The surface this binder covers on its target, a DUF6292 domain-containing protein from Pseudonocardiaceae, is made of two stretches of helix and the loops beside them. It mixes nonpolar side chains with charged ones and exposed backbone. The binder is a nanobody, numbered sequentially along its chain.

Target sequence: MDADTTDDLSRGLAAYVHAVAKALDVPVEGTTCEVSDTATAYLALATRLANYPDHDLMLVWSEQHGWEAAVETEPGVVTEVIAYFGDEPLPEPGQVLAFVRAIVEGRHWGGSRPTFSTVDNRRELAARSSRYITGRDSDT

Starting nanobody: QVQLVESGGGLVQAEGSLRLSCLVSGDTSDAISMGWYRQAPGKQREFVARIFLGVFPTYADSVRGRFTISKDNSKKTLYLQMGSLQPEDTAVYYCRLRGDDVYWGQGTQVTVSS

Backbone model:
Amino acid sequence: MDADTTDDLSRGLAAYVHAVAKALDVPVEGTTCEVSDTATAYLALATRLANYPDHDLMLVWSEQHGWEAAVETEPGVVTEVIAYFGDEPLPEPGQVLAFVRAIVEGRHWGGSRPTFSTVDNRRELAARSSRYITGRDSDT
Amino acid sequence: QVQLVESGGGLVQAEGSLRLSCLVSGDTSDAISMGWYRQAPGKQREFVARIFLGVFPTYADSVRGRFTISKDNSKKTLYLQMGSLQPEDTAVYYCRLRGDDVYWGQGTQVTVSS
């Protein structure tokens, strides 16, 4: 993996995560992205589920598993995954909103835990996420 | 068309309490969040509190524990209960609704005297 691919993914993933945050009305300050040996992202929804009243709900993204909804049972250390988005690493931001809405409303989301390749996929992830750099989610 | 009308602002002494109201009219079926922002003189508008997807409140760190956001669906009204008010809470408070579009109210002045 060359430095250009890592840089491209860094910019594209950040833009994509910001588009998802916008769709969820989450300020950009509530997001983090990191691309190094692994690629991950995090969105703090700063809300709680009825059956987890002491823990904030969050979204976690990784290049291995895509989007997961989780609660932080031990701050900064332990998370419990509530649901997996499924077999799509970069769903449209509106699909991520639908995922979060289902979880908050207590409806079943049928996604299973995927495992995506991290060896061969970064160029494709960079290419797919780059369209959010141009603000494509605002073209409607 | 959504319209938001704030009320309940005024002058209050430090450590006092105040309740803001936001009357909501129009179709809100696509709402993602409803909440309050504020703008002090010479500062940028800042987030205060919101209800996400009609269910759970979110607060700015500066107001957590002192302010409570709530909604009365029968009255189509969003509330902000403000307690333990301090002079730095002085601002114009705006009601905001985000659905497909963003809607703002006209604002209501809150002034906290020392």

All structures and binding outcomes here are computational estimates, and none has been measured.

At the start, the nanobody's Ser33 (CDR1), Arg50 (CDR2), Arg96 and Arg98 (both CDR3) gather around target Asp25. Binder Ile32 and Leu53 rest on the target helix running from Leu97 to Val104, while binder Phe52, Phe56 and Thr58 meet the loop around target Thr47. Mutations are always in the nanobody, and each candidate is made from the running best and compared with it.

Per the model, R50V+L53D probably impairs recognition of the target severely. Binder Arg50 hydrogen-bonds to the backbone of target Asp25, and Leu53 lies against target Arg101 and Val104. Valine cannot make that bond, and aspartate brings charge to a partly nonpolar patch. The variant has no reliable pose, and either change could be responsible.

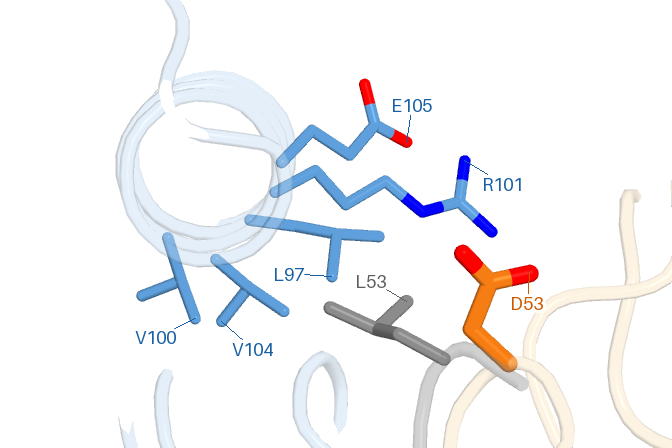
L53D near target Leu97, Val100, Arg101 and Val104, with the old side chain in gray, the new one in orange and target residues in blue. Throughout, dashed lines are the polar contacts of just the one model drawn; the text counts only contacts that most of the models share.

In the L53R variant, the predicted interaction with the target is weakened. The model cannot place this variant with confidence, but trading leucine's nonpolar contact for a positive charge beside target Arg101 is a plausible cause.

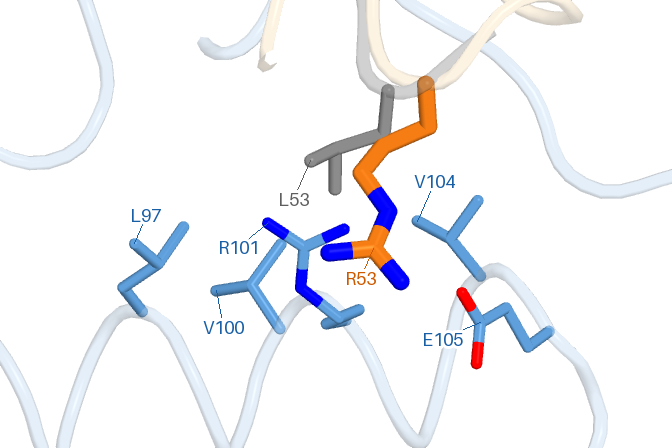
L53R laid onto the earlier design's pose, near target Arg101 and Val104.

Predicted binding after F56Y+R96Q deteriorates sharply. Binder Phe56 lies along target Thr47, Arg48 and Leu49, and Arg96 forms a salt bridge with target Asp25. Tyrosine adds only a hydroxyl, whereas glutamine removes the charge, so the salt bridge is the likelier suspect. No dependable pose emerges, and the two effects cannot be separated.

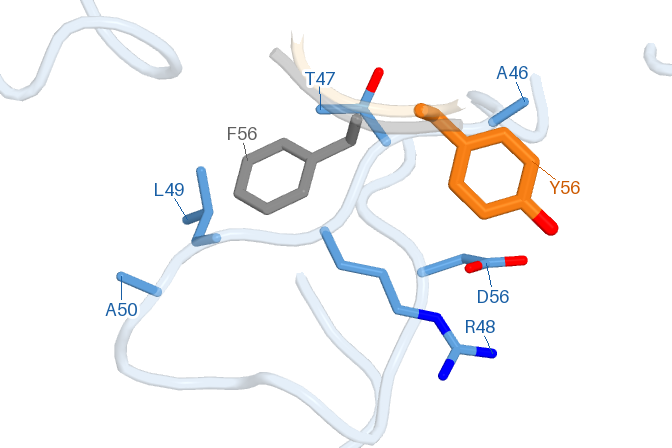
F56Y beside target Thr47, Arg48 and Leu49.

For binding to the target, F52H+L53I is predicted to be detrimental. Binder Phe52 touches target Thr47 and Val100, and histidine is smaller and more polar. Isoleucine keeps the nonpolar character of Leu53 but branches closer to the backbone. Either might loosen the packing, though the new arrangement is uncertain.

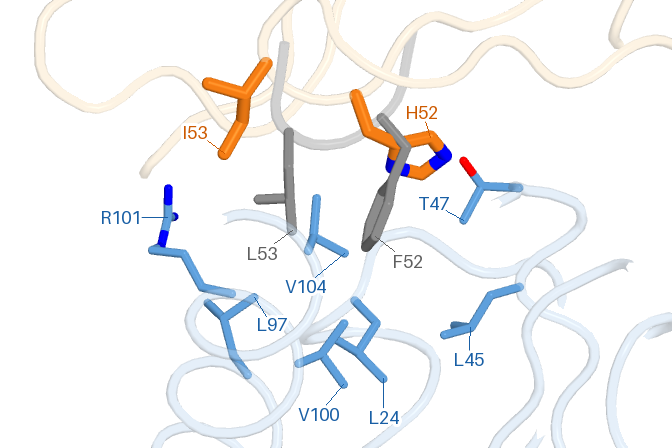
F52H+L53I laid onto the earlier design's pose, near target Thr47, Val100, Arg101 and Val104.

The computed outcome of I32L+S33H is a large loss of binding. In CDR1, Ile32 leans on target Leu97 and Ser33 hydrogen-bonds to target Asp25. A histidine ring may not fit where the small serine does, but leucine changes shape too, and there is no trustworthy pose to decide between them.

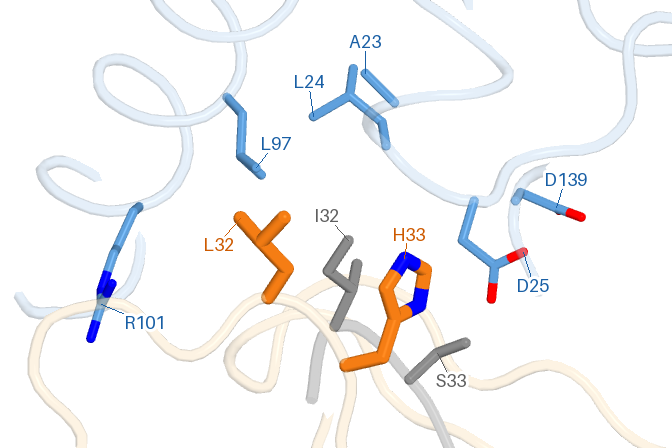
I32L+S33H near target Leu24, Asp25 and Leu97.

Per the model, S33D probably does serious harm to recognition of the target. Its pose is unresolved, but the chemistry suggests a reason: a hydroxyl that donates a hydrogen bond to target Asp25 becomes a carboxylate that would repel it.

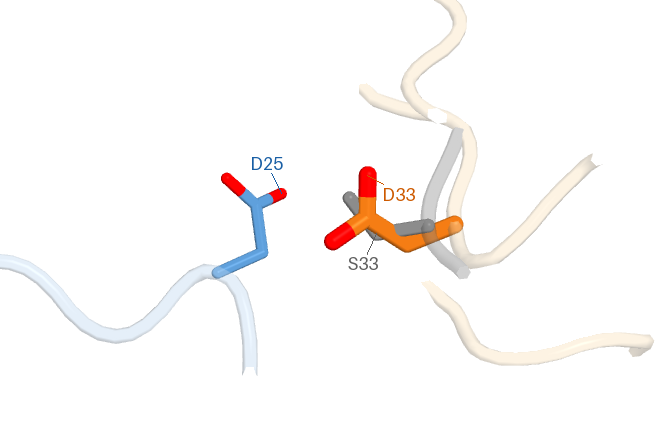
S33D laid onto the earlier design's pose, next to target Asp25.

In the T58Q variant, the modelled interaction is greatly strengthened. Binder Thr58, in CDR2, touches target Ala46 and hydrogen-bonds to its backbone. The longer glutamine bonds to the backbone of both Leu45 and Ala46, so its reach and amide group probably suit this exposed loop edge. Nearby, binder Phe56 now rests on target Thr47 and Val104, while Phe52 loses Val100. This candidate becomes the running best.

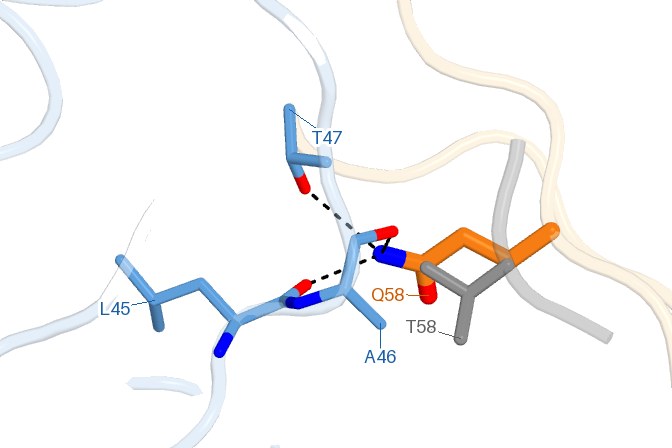
T58Q beside target Leu45, Ala46 and Thr47.

Binding after F56E+R98S is predicted to deteriorate steeply. Glutamate at binder position 56 keeps target Thr47 but loses Val104. Serine at 98 still touches target Asp25, but lacks arginine's salt bridge to it and hydrogen bond to the Lys22 backbone. The backbone of binder Asp30 also lets go of target Arg101. Both mutations make the binder more negative, which may be unwelcome near Asp25, but neither is isolated here.

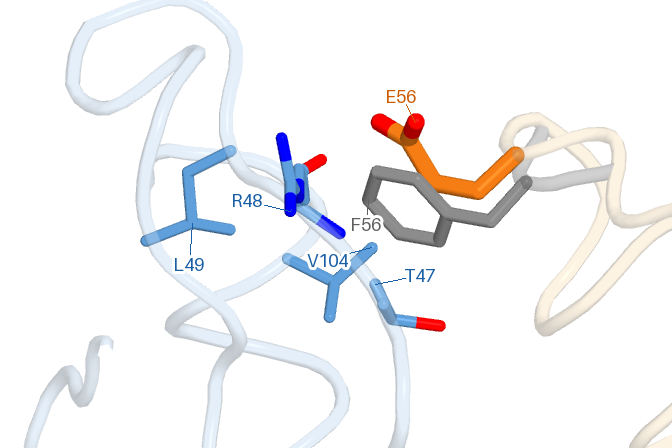
F56E near target Thr47, Arg48, Leu49 and Val104.

For modelled binding, Q58V+R98W is strongly detrimental. Valine cannot reproduce the hydrogen bonds from Gln58 to the target loop, and tryptophan puts a bulky, uncharged ring where Arg98 pairs with target Asp25. No convincing complex is predicted, and both losses may contribute.

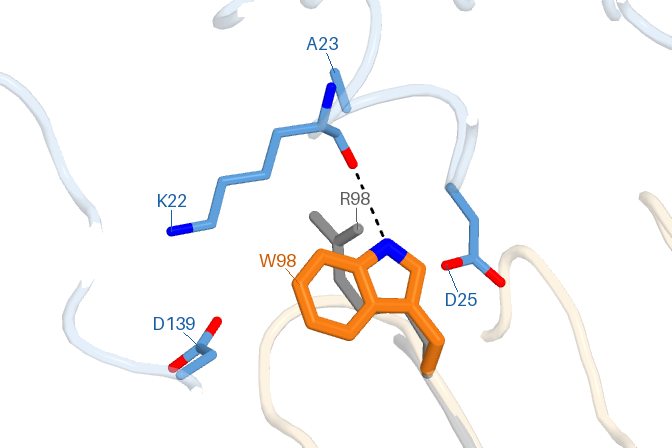
R98W near target Lys22, Ala23 and Asp25.

The predicted outcome of R96K is a large loss of binding. Lysine keeps the positive charge, yet the model finds no settled pose. The salt bridge to target Asp25 therefore seems to need arginine's reach or its flat guanidinium group, which can engage both carboxylate oxygens.

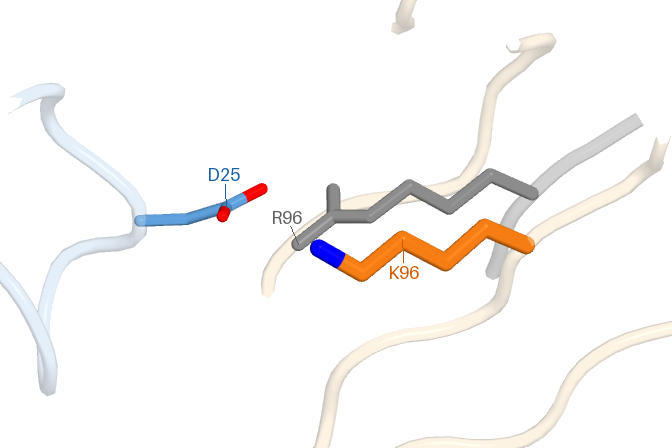
R96K next to target Asp25.

Per the model, F56R probably impairs recognition of the target. The phenyl ring's contacts with target Thr47 and Val104 give way to a contact with Arg48. Leaving Thr47 to lie against a like charge may explain the decline.

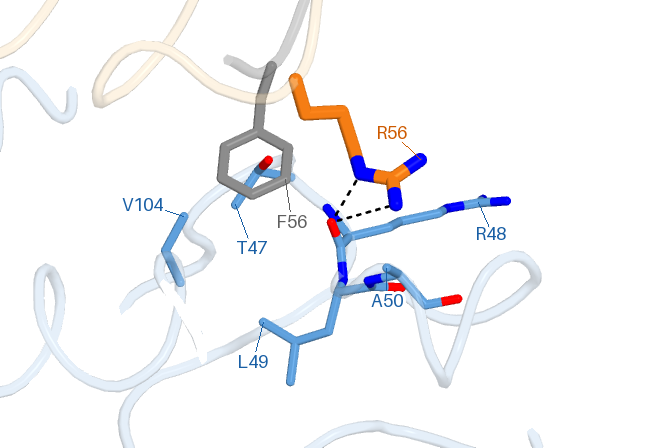
F56R near target Thr47, Arg48 and Val104.

In the F56S variant, the predicted interaction is essentially preserved. Serine gives up target Val104 but stays against Thr47 and hydrogen-bonds to it, which may compensate. An aromatic ring thus seems optional here. With no clear gain, the running best keeps Phe56.

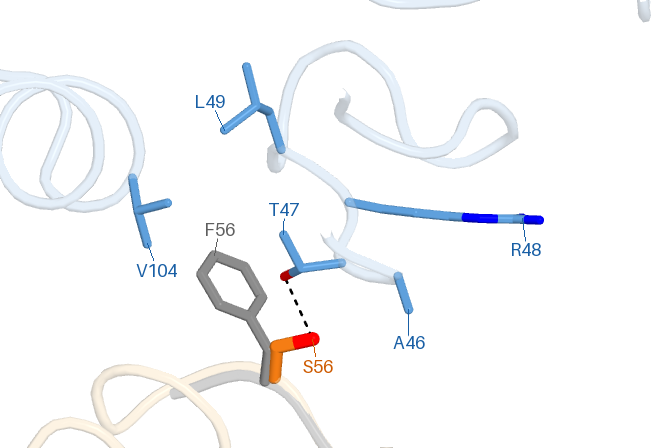
F56S near target Thr47 and Val104.

Computed binding after L53W deteriorates markedly. Tryptophan retains leucine's contacts with target Arg101 and Val104 and adds Leu97, while binder Phe52 picks up target Asp25 and Arg98 picks up Ala23. However, binder Arg50 and Gln58 lose their hydrogen bonds to the backbones of Asp25 and Leu45, and Phe56 leaves Val104. The large ring appears to shift the whole binder, buying extra packing at the cost of polar anchors.

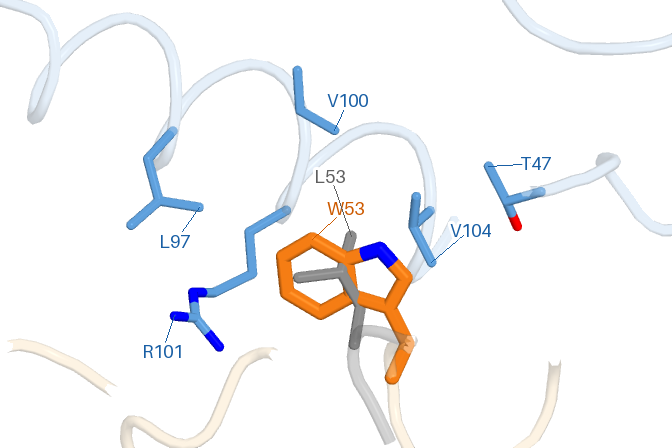
L53W against target Leu97, Arg101 and Val104.

For binding to the target, R96P+R98K is expected to be highly detrimental. Both arginines form salt bridges with target Asp25, and the variant cannot be placed reliably. Proline removes a charge and constrains the CDR3 backbone. Since even lysine is poorly tolerated at 96, proline could account for the result, leaving the effect of R98K unknown.

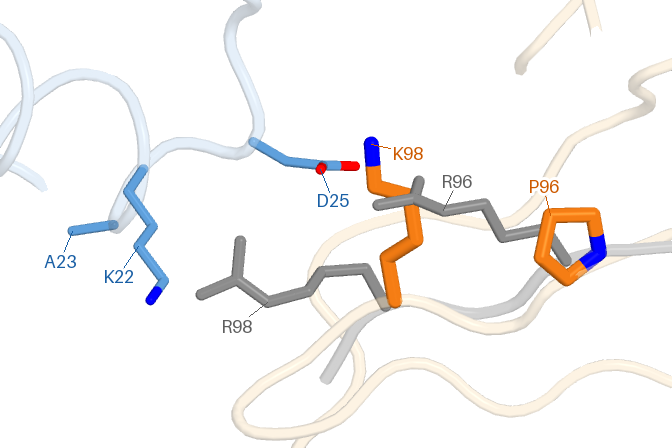
R96P+R98K laid onto the earlier design's pose, near target Lys22, Ala23 and Asp25.

The modelled outcome of F52W is a gain in binding. In the running best, binder Phe52 only grazes target Leu24, Leu45 and Thr47. Tryptophan packs against Val26, Leu45 and Thr47 and hydrogen-bonds to the Leu24 backbone, although the bond from binder Asp30 to target Arg101 is lost. The indole probably fills spare room while offering an NH donor that phenylalanine lacks. F52W joins T58Q in the running best.

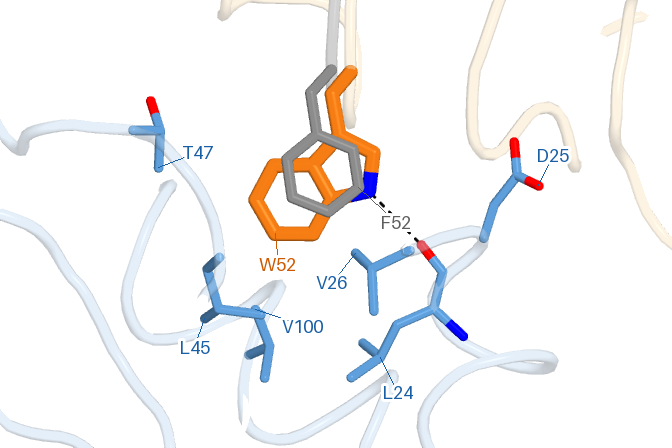
F52W among target Leu24, Val26, Leu45 and Thr47.

In the L53W variant, now with Trp52 alongside, the predicted interaction is greatly weakened. Leucine's fit against target Arg101 and Val104 is given up, and this time no credible pose results. The ring again seems too bulky for this spot on the helix.

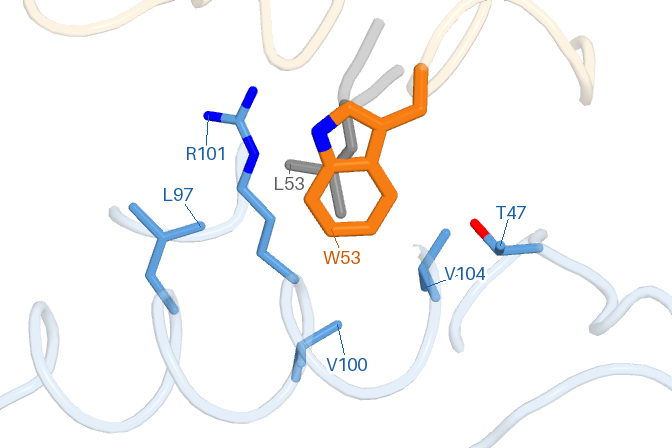
L53W near target Leu97, Val100, Arg101 and Val104.

Predicted binding after S33L+D101G deteriorates badly, and the complex is left undefined. Leucine cannot make the hydrogen bond from Ser33 to target Asp25. Binder Asp101, in CDR3, has no lasting contact with the target, so suspicion falls on position 33, though glycine could also loosen the loop.

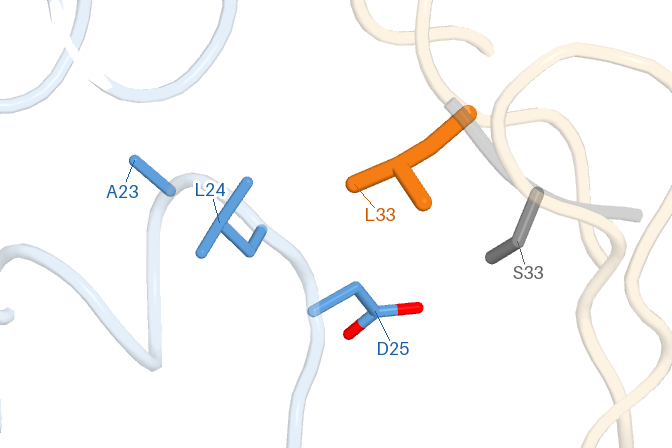
S33L near target Ala23, Leu24 and Asp25.

For binding to the target, I32V+R98K is predicted to be beneficial. The smaller valine keeps target Leu97 and also meets Leu24. Lysine still rests against target Asp25, but without arginine's salt bridge or its bond to the Lys22 backbone, and binder Trp52 loses target Val26. CDR1 may seat more snugly, but the contacts do not fully explain the gain, and neither mutation can take the credit alone. Both are carried forward.

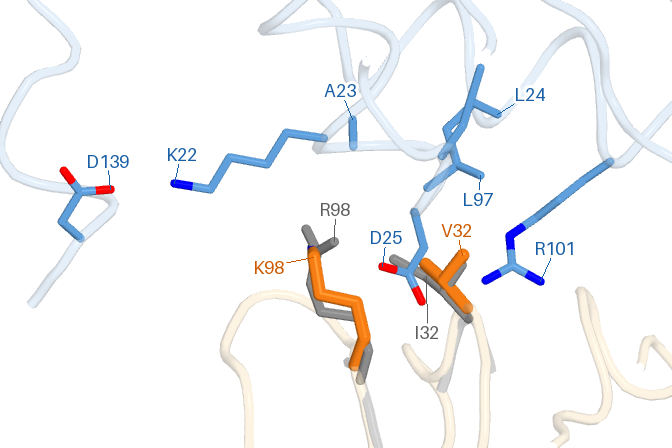
I32V+R98K near target Lys22, Leu24, Asp25 and Leu97.

The best design overall carries I32V+F52W+T58Q+R98K. It has a confidently modelled interface and is predicted to bind far better than the starting nanobody.

Final nanobody: QVQLVESGGGLVQAEGSLRLSCLVSGDTSDAVSMGWYRQAPGKQREFVARIWLGVFPQYADSVRGRFTISKDNSKKTLYLQMGSLQPEDTAVYYCRLKGDDVYWGQGTQVTVSS

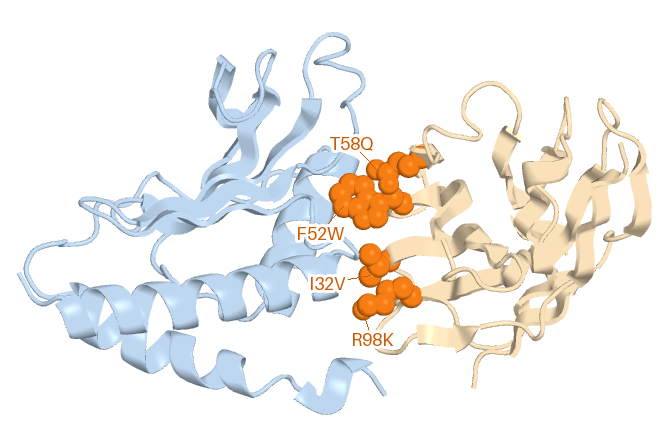
The final complex, with the target in pale blue, the binder in pale orange and side chains that differ from the start as orange spheres.

The predictions favor a binder that surrounds target Asp25 with hydrogen-bond donors and positive charge: a small serine at 33, arginine specifically at 96, and Arg50, which in the final model adds a salt bridge to its backbone bond. Position 98 can be lysine, at least alongside Val32. Along the target's Leu45 to Thr47 loop, they favor side chains that reach exposed backbone, with glutamine at 58 bonding to Leu45 and Ala46, and tryptophan at 52 packing on the loop while bonding to Leu24. Against the helix they favor modest nonpolar residues, with valine at 32 on target Leu97 and leucine at 53 on target Arg101 and Val104. Position 56 accepts phenylalanine or serine against target Thr47. The changes to avoid are negative charge or bulk at 33, replacement of Arg96, charge at 53 or 56, and a large ring at 53, where added packing appears to cost hydrogen bonds elsewhere.